The target was the tail completion protein gp17 from Moraxella, possibly a single domain of it. Its binding site combined helical surfaces with adjoining loops and strands, and the binder was an antibody Fv. All structures and binding outcomes described here were computed, and none was measured experimentally.

Target sequence: MDSYALMYPILSTLVDKRAYVDYVPEQPTGKLIAPPYIVYREIDAIADNVLDEFLGVEYVRVQVDVYHKTHLECRKLSNQVIAVMLSSIKYCEFISRQRLYDPDTKFARYSMDFQFSTTVA

Starting antibody, numbered sequentially along each chain: VH: QVQLVESGGGLVKPGGSLRLSCVSSGFTILFSNMSWVRQAPGGGLEWVANILVVLNIIYYVDSVKGRFTSSRDNTKNSLFLQLNSLRAEDTGIYYCTRYNQNINNWGQGTLVTVSS VL: DVVLTQSPLSLPVILGQPASISCRSSQSLLYDSRNIALNWFQQRPGQSPRRLIYKASNRDSGVPERFSGSGSGTDFTLEISRVEAEDVGIYYCMQDLQDIPTFGQGTKVEIK

The predicted pose of the binder on its target:
């Protein structure tokens, strides 16, 4: 299963379907999308070629960013993302969480990295 | 504290039905893959159903397909297993479990006895 | 379907001595280069099953160091370095490579 197809149903339930691939879409009004929302992306894919020709598997590294009005609500949302990713994706590894300041929106932001395997189709 | 409490087991005749419940606390089942596992008399363990968060996909062991149906109620933090067309070989203790690489939580089980 | 075969099915043990249980899979349990889909469970008398080992060799939280798992591919071993009275019970290997996991038959460990 494609990593984006796997992640959307997992992440979208946390933010009332406001989970976006790569970037937040432009609104017709020009106004910012209201938090909370999630932006996620695949940032790397590494072939798993152990023991010769094995598996047809890639390790994908994904980045999941959460946005909220306040630091406390944003950290709470980030904890929920970690919980749902680890419980829903087989052998998913939580790599890191970084608190970021977003000067453009001034929303609280956490960026999280995860790694898991997908089949190369 | 994470807890899983099964209920709804009992004595039923072959061909009968039961509805098992699993009430969860200390975590939300909305974000967790959940499972039903049964233990036959004599100790054998069998994974009966695997209920995934992703698209609410449910896998069943072949011996129960078409007879058993699992569901969840996220508002009550509860998992259900409807047992239909019960057979003597369905007799056993039915456990509810939250299982993944980092977490392994089991309830105490509820006994289902299928006998004439 | 993956079939797991445990040996022995009954294992009398002596307190303070080592004990070993084998599990053989009908097919490789290698999920990827880092992950082997073989687990060990313990069920003490009157209790629910409890996971001891995941990914063939990793101890679960709270599991004593006297338990260790090893193996790869199709052949796996659970070892208890020094058996204690609380180790009485039934031990199961389990594979979670497939959408529905399967268990071995169980090995009953009892004193003497």
């Amino acid at each position: 299963m494609d990593s984006y197809a796997l992640m959307y149903p997992i992440l979208s339930t946390l933010v009332d379907k406001r989970a976006y691939v790569d970037y937040v879409p432009e609104q017709p009004t020009g106004k910012l999308i209201a938090p909370p929302y999630i932006v996620y992306r695949e940032i790397d894919a590494i072939a798993d070629n152990v023991l010769d020709e094995f598996l047809g598997v890639e390790y994908v590294r994904v980045q999941v960013d959460v946005y909220h009005k306040t630091h406390l609500e944003c950290r709470k949302l980030s904890n929920q993302v970690i919980a749902v990713m680890l419980s829903s994706i087989k052998y998913c590894e939580f790599i890191s969480r970084q608190r970021l300041y977003d000067p453009d929106t001034k929303f609280a932001r956490y960026s999280m990295d995860f790694q898991f395997s997908t089949t190369v189709a | 504290q994470v807890q899983l409490v099964e209920s709804g087991g009992g004595l039923v005749k072959p061909g009968g039905s039961l509805r098992l419940s699993c009430v969860s606390s200390g975590f939300t089942i909305l974000f967790s893959n959940m499972s039903w596992v049964r233990q036959a008399p004599g100790g054998g363990l069998e994974w009966v159903a695997n209920i995934l968060v992703v698209l609410n996909i449910i896998y069943y062991v072949d011996s129960v397909k078409g007879r058993f149906t699992s569901s969840r109620d996220n508002t009550k933090n509860s998992l259900f297993l409807q047992l239909n067309s019960l057979r003597a070989e369905d007799t056993g203790i039915y456990y509810c479990t939250r299982y993944n690489q980092n977490i392994n939580n089991w309830g105490q089980g509820t006994l289902v006895t299928v006998s004439s | 379907d993956v079939v797991l075969t445990q040996s022995p099915l009954s294992l009398p043990v002596i307190l303070g001595q080592p004990a070993s249980i084998s599990c053989r899979s009908s097919q490789s349990l290698l999920y990827d280069s880092r992950n082997i889909a073989l687990n060990w469970f313990q069920q003490r008398p009157g209790q629910s099953p409890r996971r001891l080992i995941y990914k063939a060799s990793n101890r679960d939280s709270g599991v004593p160091e006297r338990f260790s798992g090893s193996g790869s591919g199709t052949d796996f071993t659970l070892e208890i370095s020094r058996v204690e009275a609380e180790d009485v019970g039934i031990y199961y290997c389990m594979q979670d490579l497939q959408d529905i996991p399967t268990f071995g038959q169980g090995t009953k460990v009892e004193i003497k």

In the starting model, heavy-chain CDR-H1 and CDR-H2 covered target helix residues Pro9, Ile10, Leu14 and Val84. CDR-H3 and the light chain converged on the target's Lys90–Cys92 loop, while CDR-L1 also reached target Asp48, Tyr59 and Ser117. This design was the first parent sequence, meaning the best so far.

## Trial 1

With heavy-chain Phe31→Tyr, predicted affinity stayed about where it was. The CDR-H1 ring still lay against target Leu14 and Val84 and now also reached Gln80 and Ala83, but its added hydroxyl formed no hydrogen bond. The mutation was not retained.

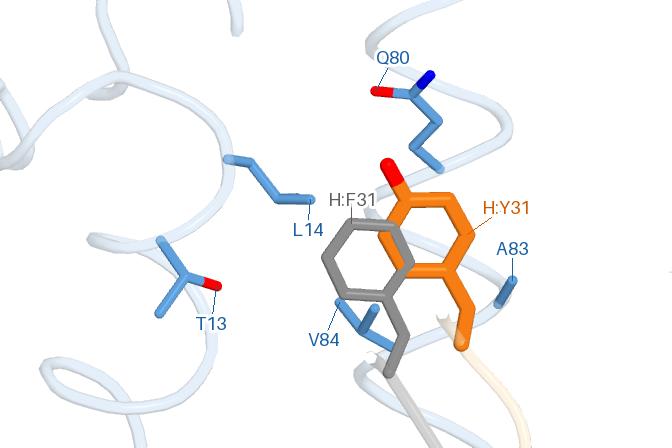
Heavy-chain Phe31→Tyr, with the old side chain in gray, the new in orange and target residues, including Leu14, Gln80 and Val84, in blue. Here and below, any dashes link polar atoms that lie close in one sampled model; the text counts only contacts that most of the models share.

## Trial 2

Heavy-chain Asn100→Tyr with light-chain Ala37→Pro and Asp96→Asn was computed to be strongly negative for binding. No reliable complex was obtained. In the parent, light-chain Asp96 had hydrogen-bonded to target Lys90 and Tyr91, whereas the other two residues made only marginal contact. No single mutation could be blamed.

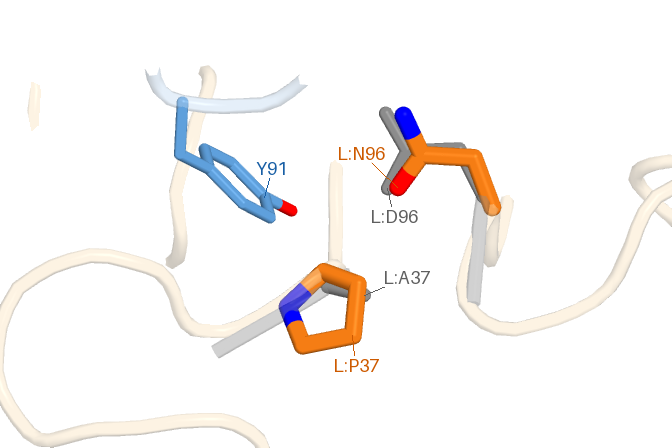
Light-chain Asp96→Asn and Ala37→Pro near target Tyr91, superimposed on the parent's pose.

## Trial 3

Following light-chain Ala37→Tyr, the antibody was expected to bind far less tightly, and it could not be placed with confidence. This CDR-L1 alanine only grazed target Tyr91, so an aromatic ring may have crowded either the target or the antibody's own loops.

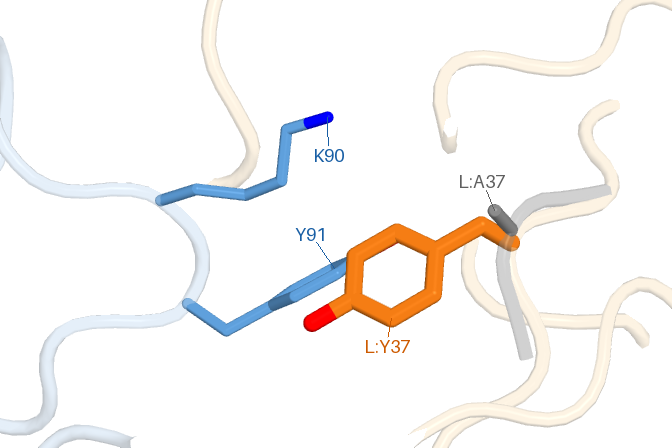
Light-chain Ala37→Tyr near target Lys90 and Tyr91, superimposed on the parent's pose.

## Trial 4

Heavy-chain Gln101→Met with light-chain Ser33→Lys and Lys55→Arg seemed to diminish predicted affinity. Methionine still touched target Tyr91 but could not reproduce the glutamine's hydrogen bonds to the Tyr91 and Cys92 backbone. Light-chain Lys33 lost the serine's side-chain bonds to target Asp48 and Tyr59. These losses may have outweighed a new salt bridge from light-chain Arg55 to target Glu93.

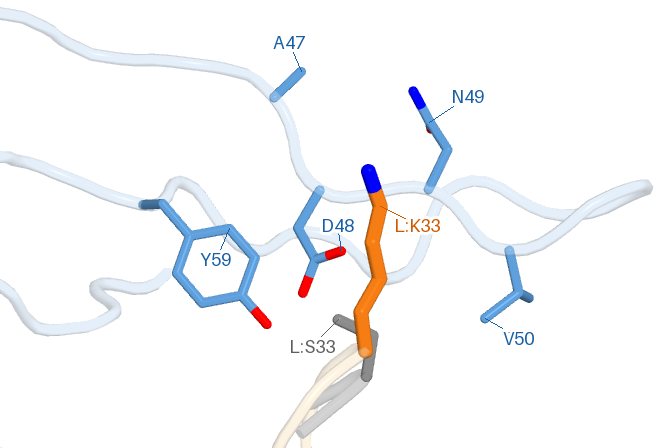
Light-chain Ser33→Lys beside target Asp48, Val50 and Tyr59.

## Trial 5

The variant combining heavy-chain Val54→Ile with light-chain Asp32→Ser and Ser33→Gly lost predicted affinity. The isoleucine preserved contact with target Ile10. Light-chain Ser32 removed a like-charge pairing with target Asp48, but light-chain residues 32–34 all lost their hydrogen bonds to target Tyr59. Disruption of this network, perhaps aided by glycine's flexibility, was a plausible cause.

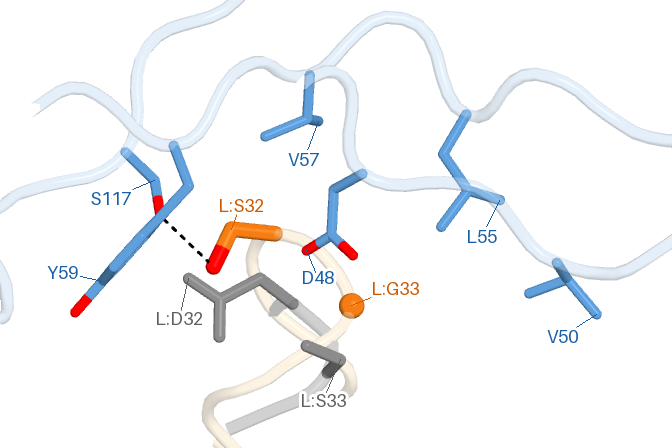
Light-chain Asp32→Ser and Ser33→Gly near target Asp48, Tyr59 and Ser117.

## Trial 6

Under light-chain Ala37→Arg, predicted affinity moved sharply downward, and no dependable binding geometry emerged. A long, charged side chain thus fared like tyrosine, suggesting little spare room at this position beside target Tyr91.

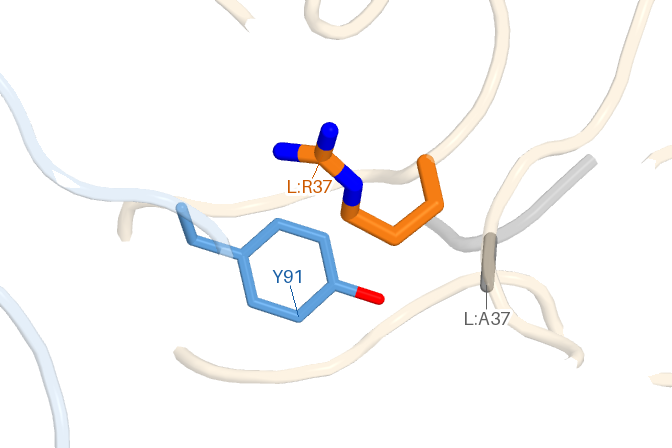
Light-chain Ala37→Arg near target Tyr91.

## Trial 7

With heavy-chain Phe31→Asn and light-chain Ser33→Gly and Arg34→Lys, predicted affinity fell steeply. The complex was too uncertain to interpret. A small amide would be a poor substitute for a ring against target Leu14 and Val84, but both light-chain residues had also bonded to target Tyr59, leaving the cause unresolved.

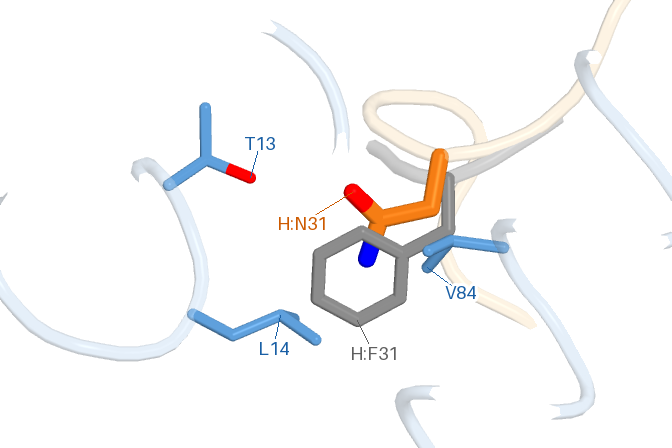
Heavy-chain Phe31→Asn near target Thr13, Leu14 and Val84.

## Trial 8

Heavy-chain Asn100→Asp, Gln101→Asn and Asn102→Leu together were computed to be essentially neutral for binding. Within CDR-H3, Asp100 rested on target Ser87, and Leu102 remained peripheral. The shorter amide of Asn101 bonded to the backbone of target Leu86, Ile89 and Tyr91 rather than Tyr91 and Cys92, apparently an even exchange. The parent sequence was kept.

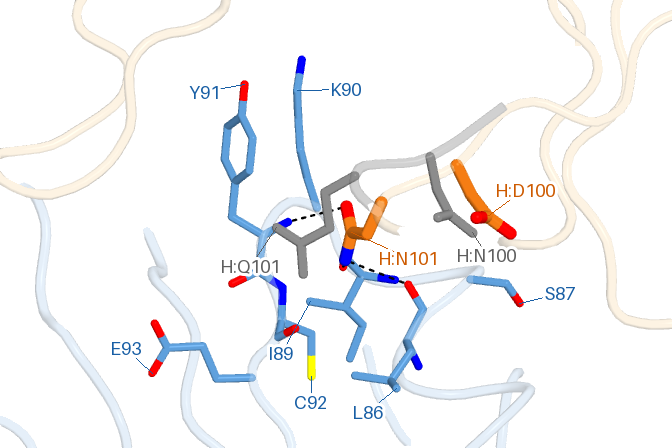
Heavy-chain Gln101→Asn and Asn100→Asp along target residues Leu86 to Glu93.

## Trial 9

Following heavy-chain Val53→Asn and Val54→Tyr with light-chain Asn35→Trp, the antibody was predicted to bind much less tightly. No credible pose was found. Large rings had replaced compact side chains facing target Ile10 and Tyr91, so crowding at either site was possible.

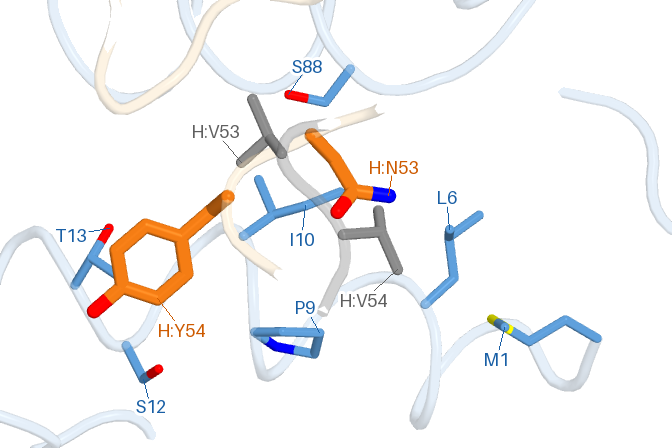
Heavy-chain Val54→Tyr and Val53→Asn near target Pro9, Ile10 and Ser88, superimposed on the parent's pose.

## Trial 10

Heavy-chain Asn100→Leu seemed to enhance predicted affinity. Whereas asparagine had only brushed target Leu86 and Ser87, leucine packed against Ser87, Ser88 and Lys90, and heavy-chain Ile103 also settled onto target Ser87. The added nonpolar packing probably outweighed lost hydrogen bonds from heavy-chain Asn33 and Gln101 to the target backbone. Light-chain Asp32 and Ser33 now lay near target Asp52. This variant became the parent sequence.

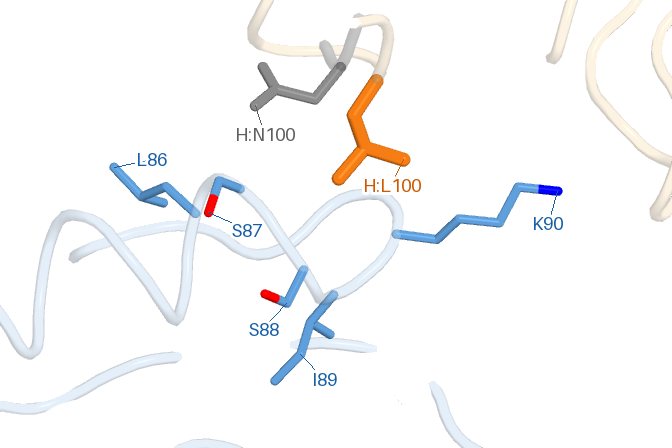
Heavy-chain Asn100→Leu against target Ser87, Ser88 and Lys90.

## Trial 11

The light-chain Ile36→Lys variant roughly kept its predicted affinity. Both side chains made minimal contact with target Tyr91, so the new charge appeared to have nothing to engage. The mutation was not carried forward.

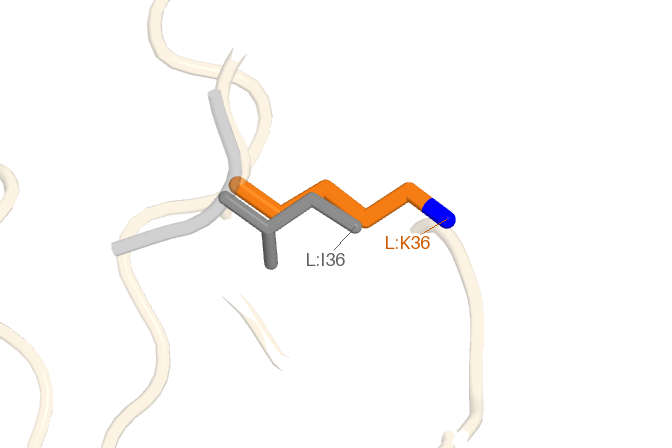
Light-chain Ile36→Lys, with no target residue close enough to be drawn.

## Trial 12

Under heavy-chain Leu30→Ser, Phe31→Tyr and Leu55→Phe, predicted affinity moved upward. Tyr31 kept its packing on target Leu14 and Val84 and hydrogen-bonded to Gln80, while giving up backbone bonds to Ser87 and Ser88. Phe55 lay on target Pro9, a favorable partner for an aromatic ring, whereas leucine had touched Met1. Position 30 made no consistent contact with either side chain.

Heavy-chain Asn33 and Arg98 also gained hydrogen bonds to target Ser88 and Ser87, respectively. No single mutation could be credited, particularly as Tyr31 alone had been neutral in the earlier parent. All three entered the new parent sequence.

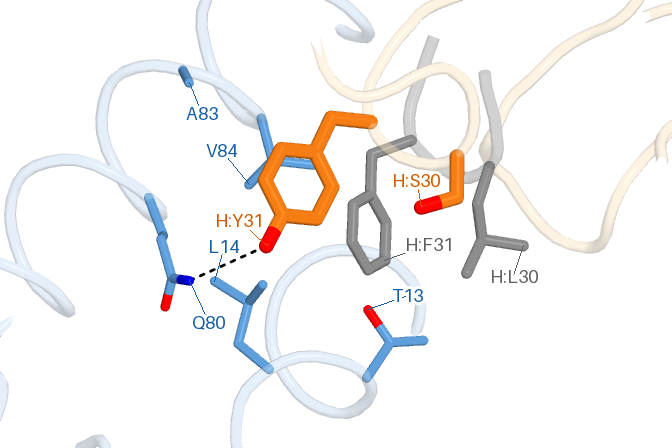
Heavy-chain Phe31→Tyr and Leu30→Ser near target Leu14, Gln80 and Val84.

## Trial 13

With light-chain Asn35→His, predicted affinity dropped substantially. Histidine contacted target Tyr91 as asparagine had, so local contacts did not explain the loss. Heavy-chain Asn33 no longer packed against target Ser88, and Arg98 lost its bond to target Ser87, suggesting that the ring may have shifted the antibody's seating.

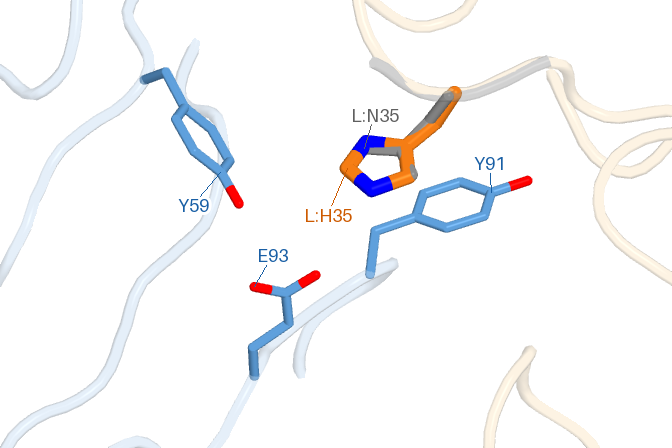
Light-chain Asn35→His among target Tyr59, Tyr91 and Glu93.

## Trial 14

Heavy-chain Phe55→Val was computed to be strongly unfavorable for binding. The smaller residue touched target Met1 instead of Pro9, and heavy-chain Tyr31 lost its packing and hydrogen bond with target Gln80. This single mutation suggested that a larger side chain here helped position the heavy chain on the helices.

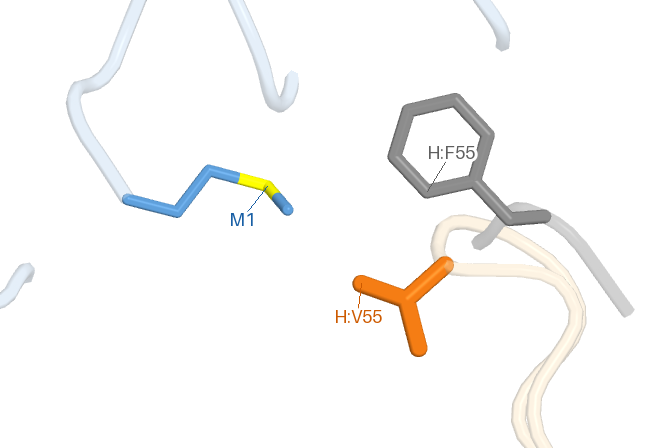
Heavy-chain Phe55→Val near target Met1, with the parent superimposed on the variant's pose.

## Trial 15

Following heavy-chain Leu100→Tyr, Gln101→Asn and Asn102→Leu, the antibody was expected to bind far more weakly. Tyr100 and Asn101 both added hydrogen bonds to the target backbone, but Leu102 lost the bond that asparagine made to target Cys92 in this parent. Heavy-chain Asn33 also disengaged from target Ser88. Because the last two mutations had been tolerated alongside Asp100 in trial 8, the tyrosine's bulk was suspect, although the parents differed.

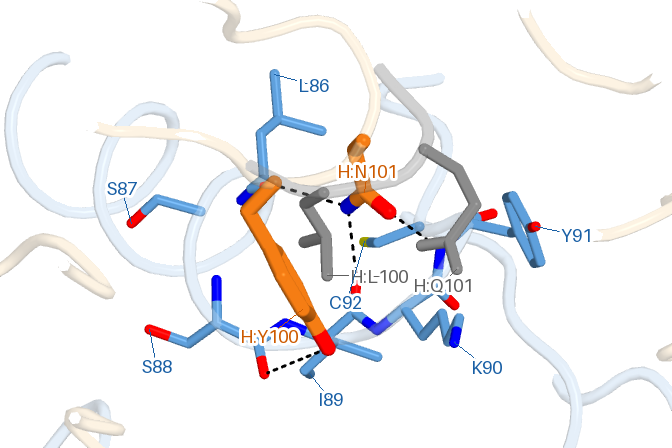
Heavy-chain Leu100→Tyr and Gln101→Asn along target residues Leu86 to Cys92.

## Trial 16

Light-chain Tyr31→Asp, Ser33→Trp and Asp96→Glu seemed to diminish predicted affinity severely, leaving no trustworthy pose. The set removed a ring lying against target Lys90 and Tyr91, replaced a small hydrogen-bond partner of target Asp52 and lengthened a residue whose backbone bonded to target Lys90. Any of these could have contributed.

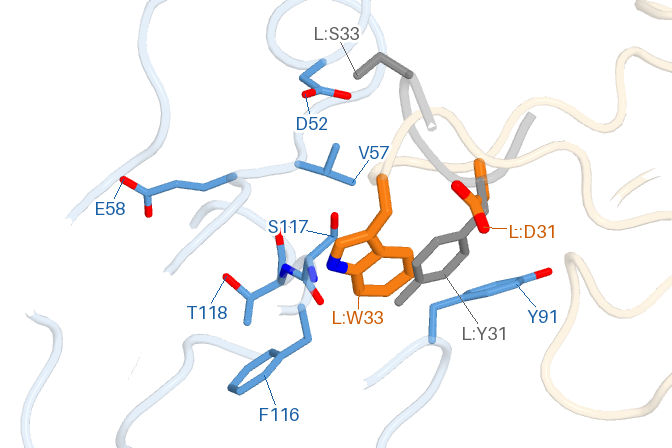
Light-chain Ser33→Trp and Tyr31→Asp near target Asp52, Tyr91 and Ser117, superimposed on the parent's pose.

## Trial 17

The variant carrying heavy-chain Gln101→Glu with light-chain Ser33→Asn and Asn35→Phe lost much of its predicted affinity. Its placement on the target was unresolved. A ring at light-chain position 35 again accompanied a large loss, although the new charge beside target Tyr91 or the altered partner of target Asp52 may also have mattered.

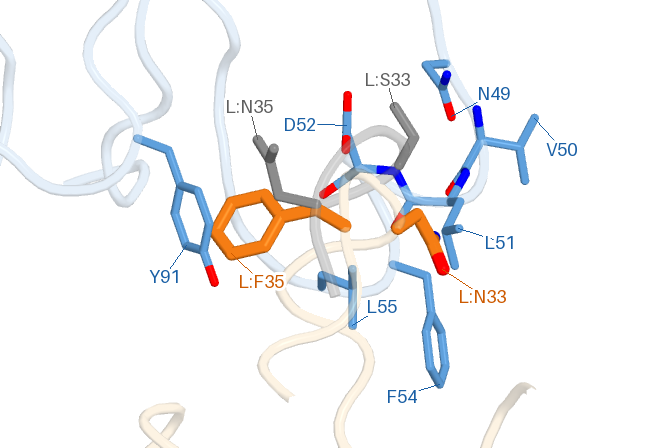
Light-chain Ser33→Asn and Asn35→Phe near target Leu51, Asp52 and Tyr91, superimposed on the parent's pose.

## Final design

The best design came from trial 12 and carried heavy-chain Leu30→Ser, Phe31→Tyr, Leu55→Phe and Asn100→Leu, with an unchanged light chain. It was predicted to bind far better than the starting antibody, with moderate confidence in the modelled interface.

Final sequence: VH: QVQLVESGGGLVKPGGSLRLSCVSSGFTISYSNMSWVRQAPGGGLEWVANILVVFNIIYYVDSVKGRFTSSRDNTKNSLFLQLNSLRAEDTGIYYCTRYLQNINNWGQGTLVTVSS VL: DVVLTQSPLSLPVILGQPASISCRSSQSLLYDSRNIALNWFQQRPGQSPRRLIYKASNRDSGVPERFSGSGSGTDFTLEISRVEAEDVGIYYCMQDLQDIPTFGQGTKVEIK

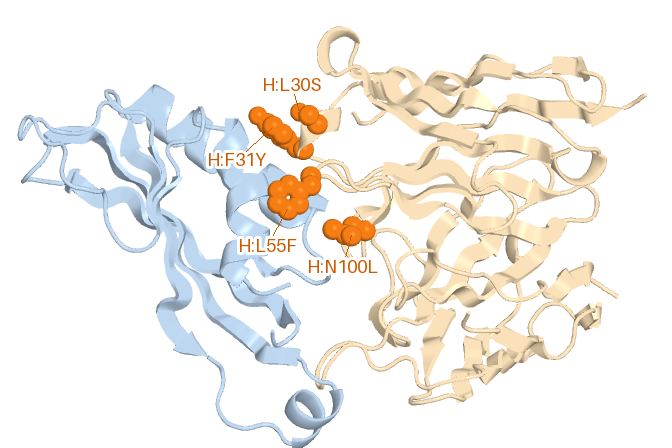
The final complex, with the target in pale blue, the antibody in pale orange and side chains differing from the start as orange spheres.

Overall, the predictions favored nonpolar packing from the heavy chain: leucine at position 100 against target Ser87–Lys90, an aromatic ring at 31 over target Leu14 and Val84, and phenylalanine rather than valine at 55 on target Pro9. Amides at heavy-chain 33, 101 and 102 suited the target's Ser87–Cys92 stretch, although extra hydrogen bonds did not guarantee improvement.

In the light chain, the predictions favored keeping Tyr31 and Asn35 against target Tyr91, a small Ala37 beside it, Ser33 bonded to target Asp52 and Asp96 at target Lys90. Support for light-chain positions 31, 33 and 96 came only from combined mutations. The clearest changes to avoid were bulky side chains at light-chain 37, rings at light-chain 35 and valine at heavy-chain 55, with tyrosine at heavy-chain 100 also suspect.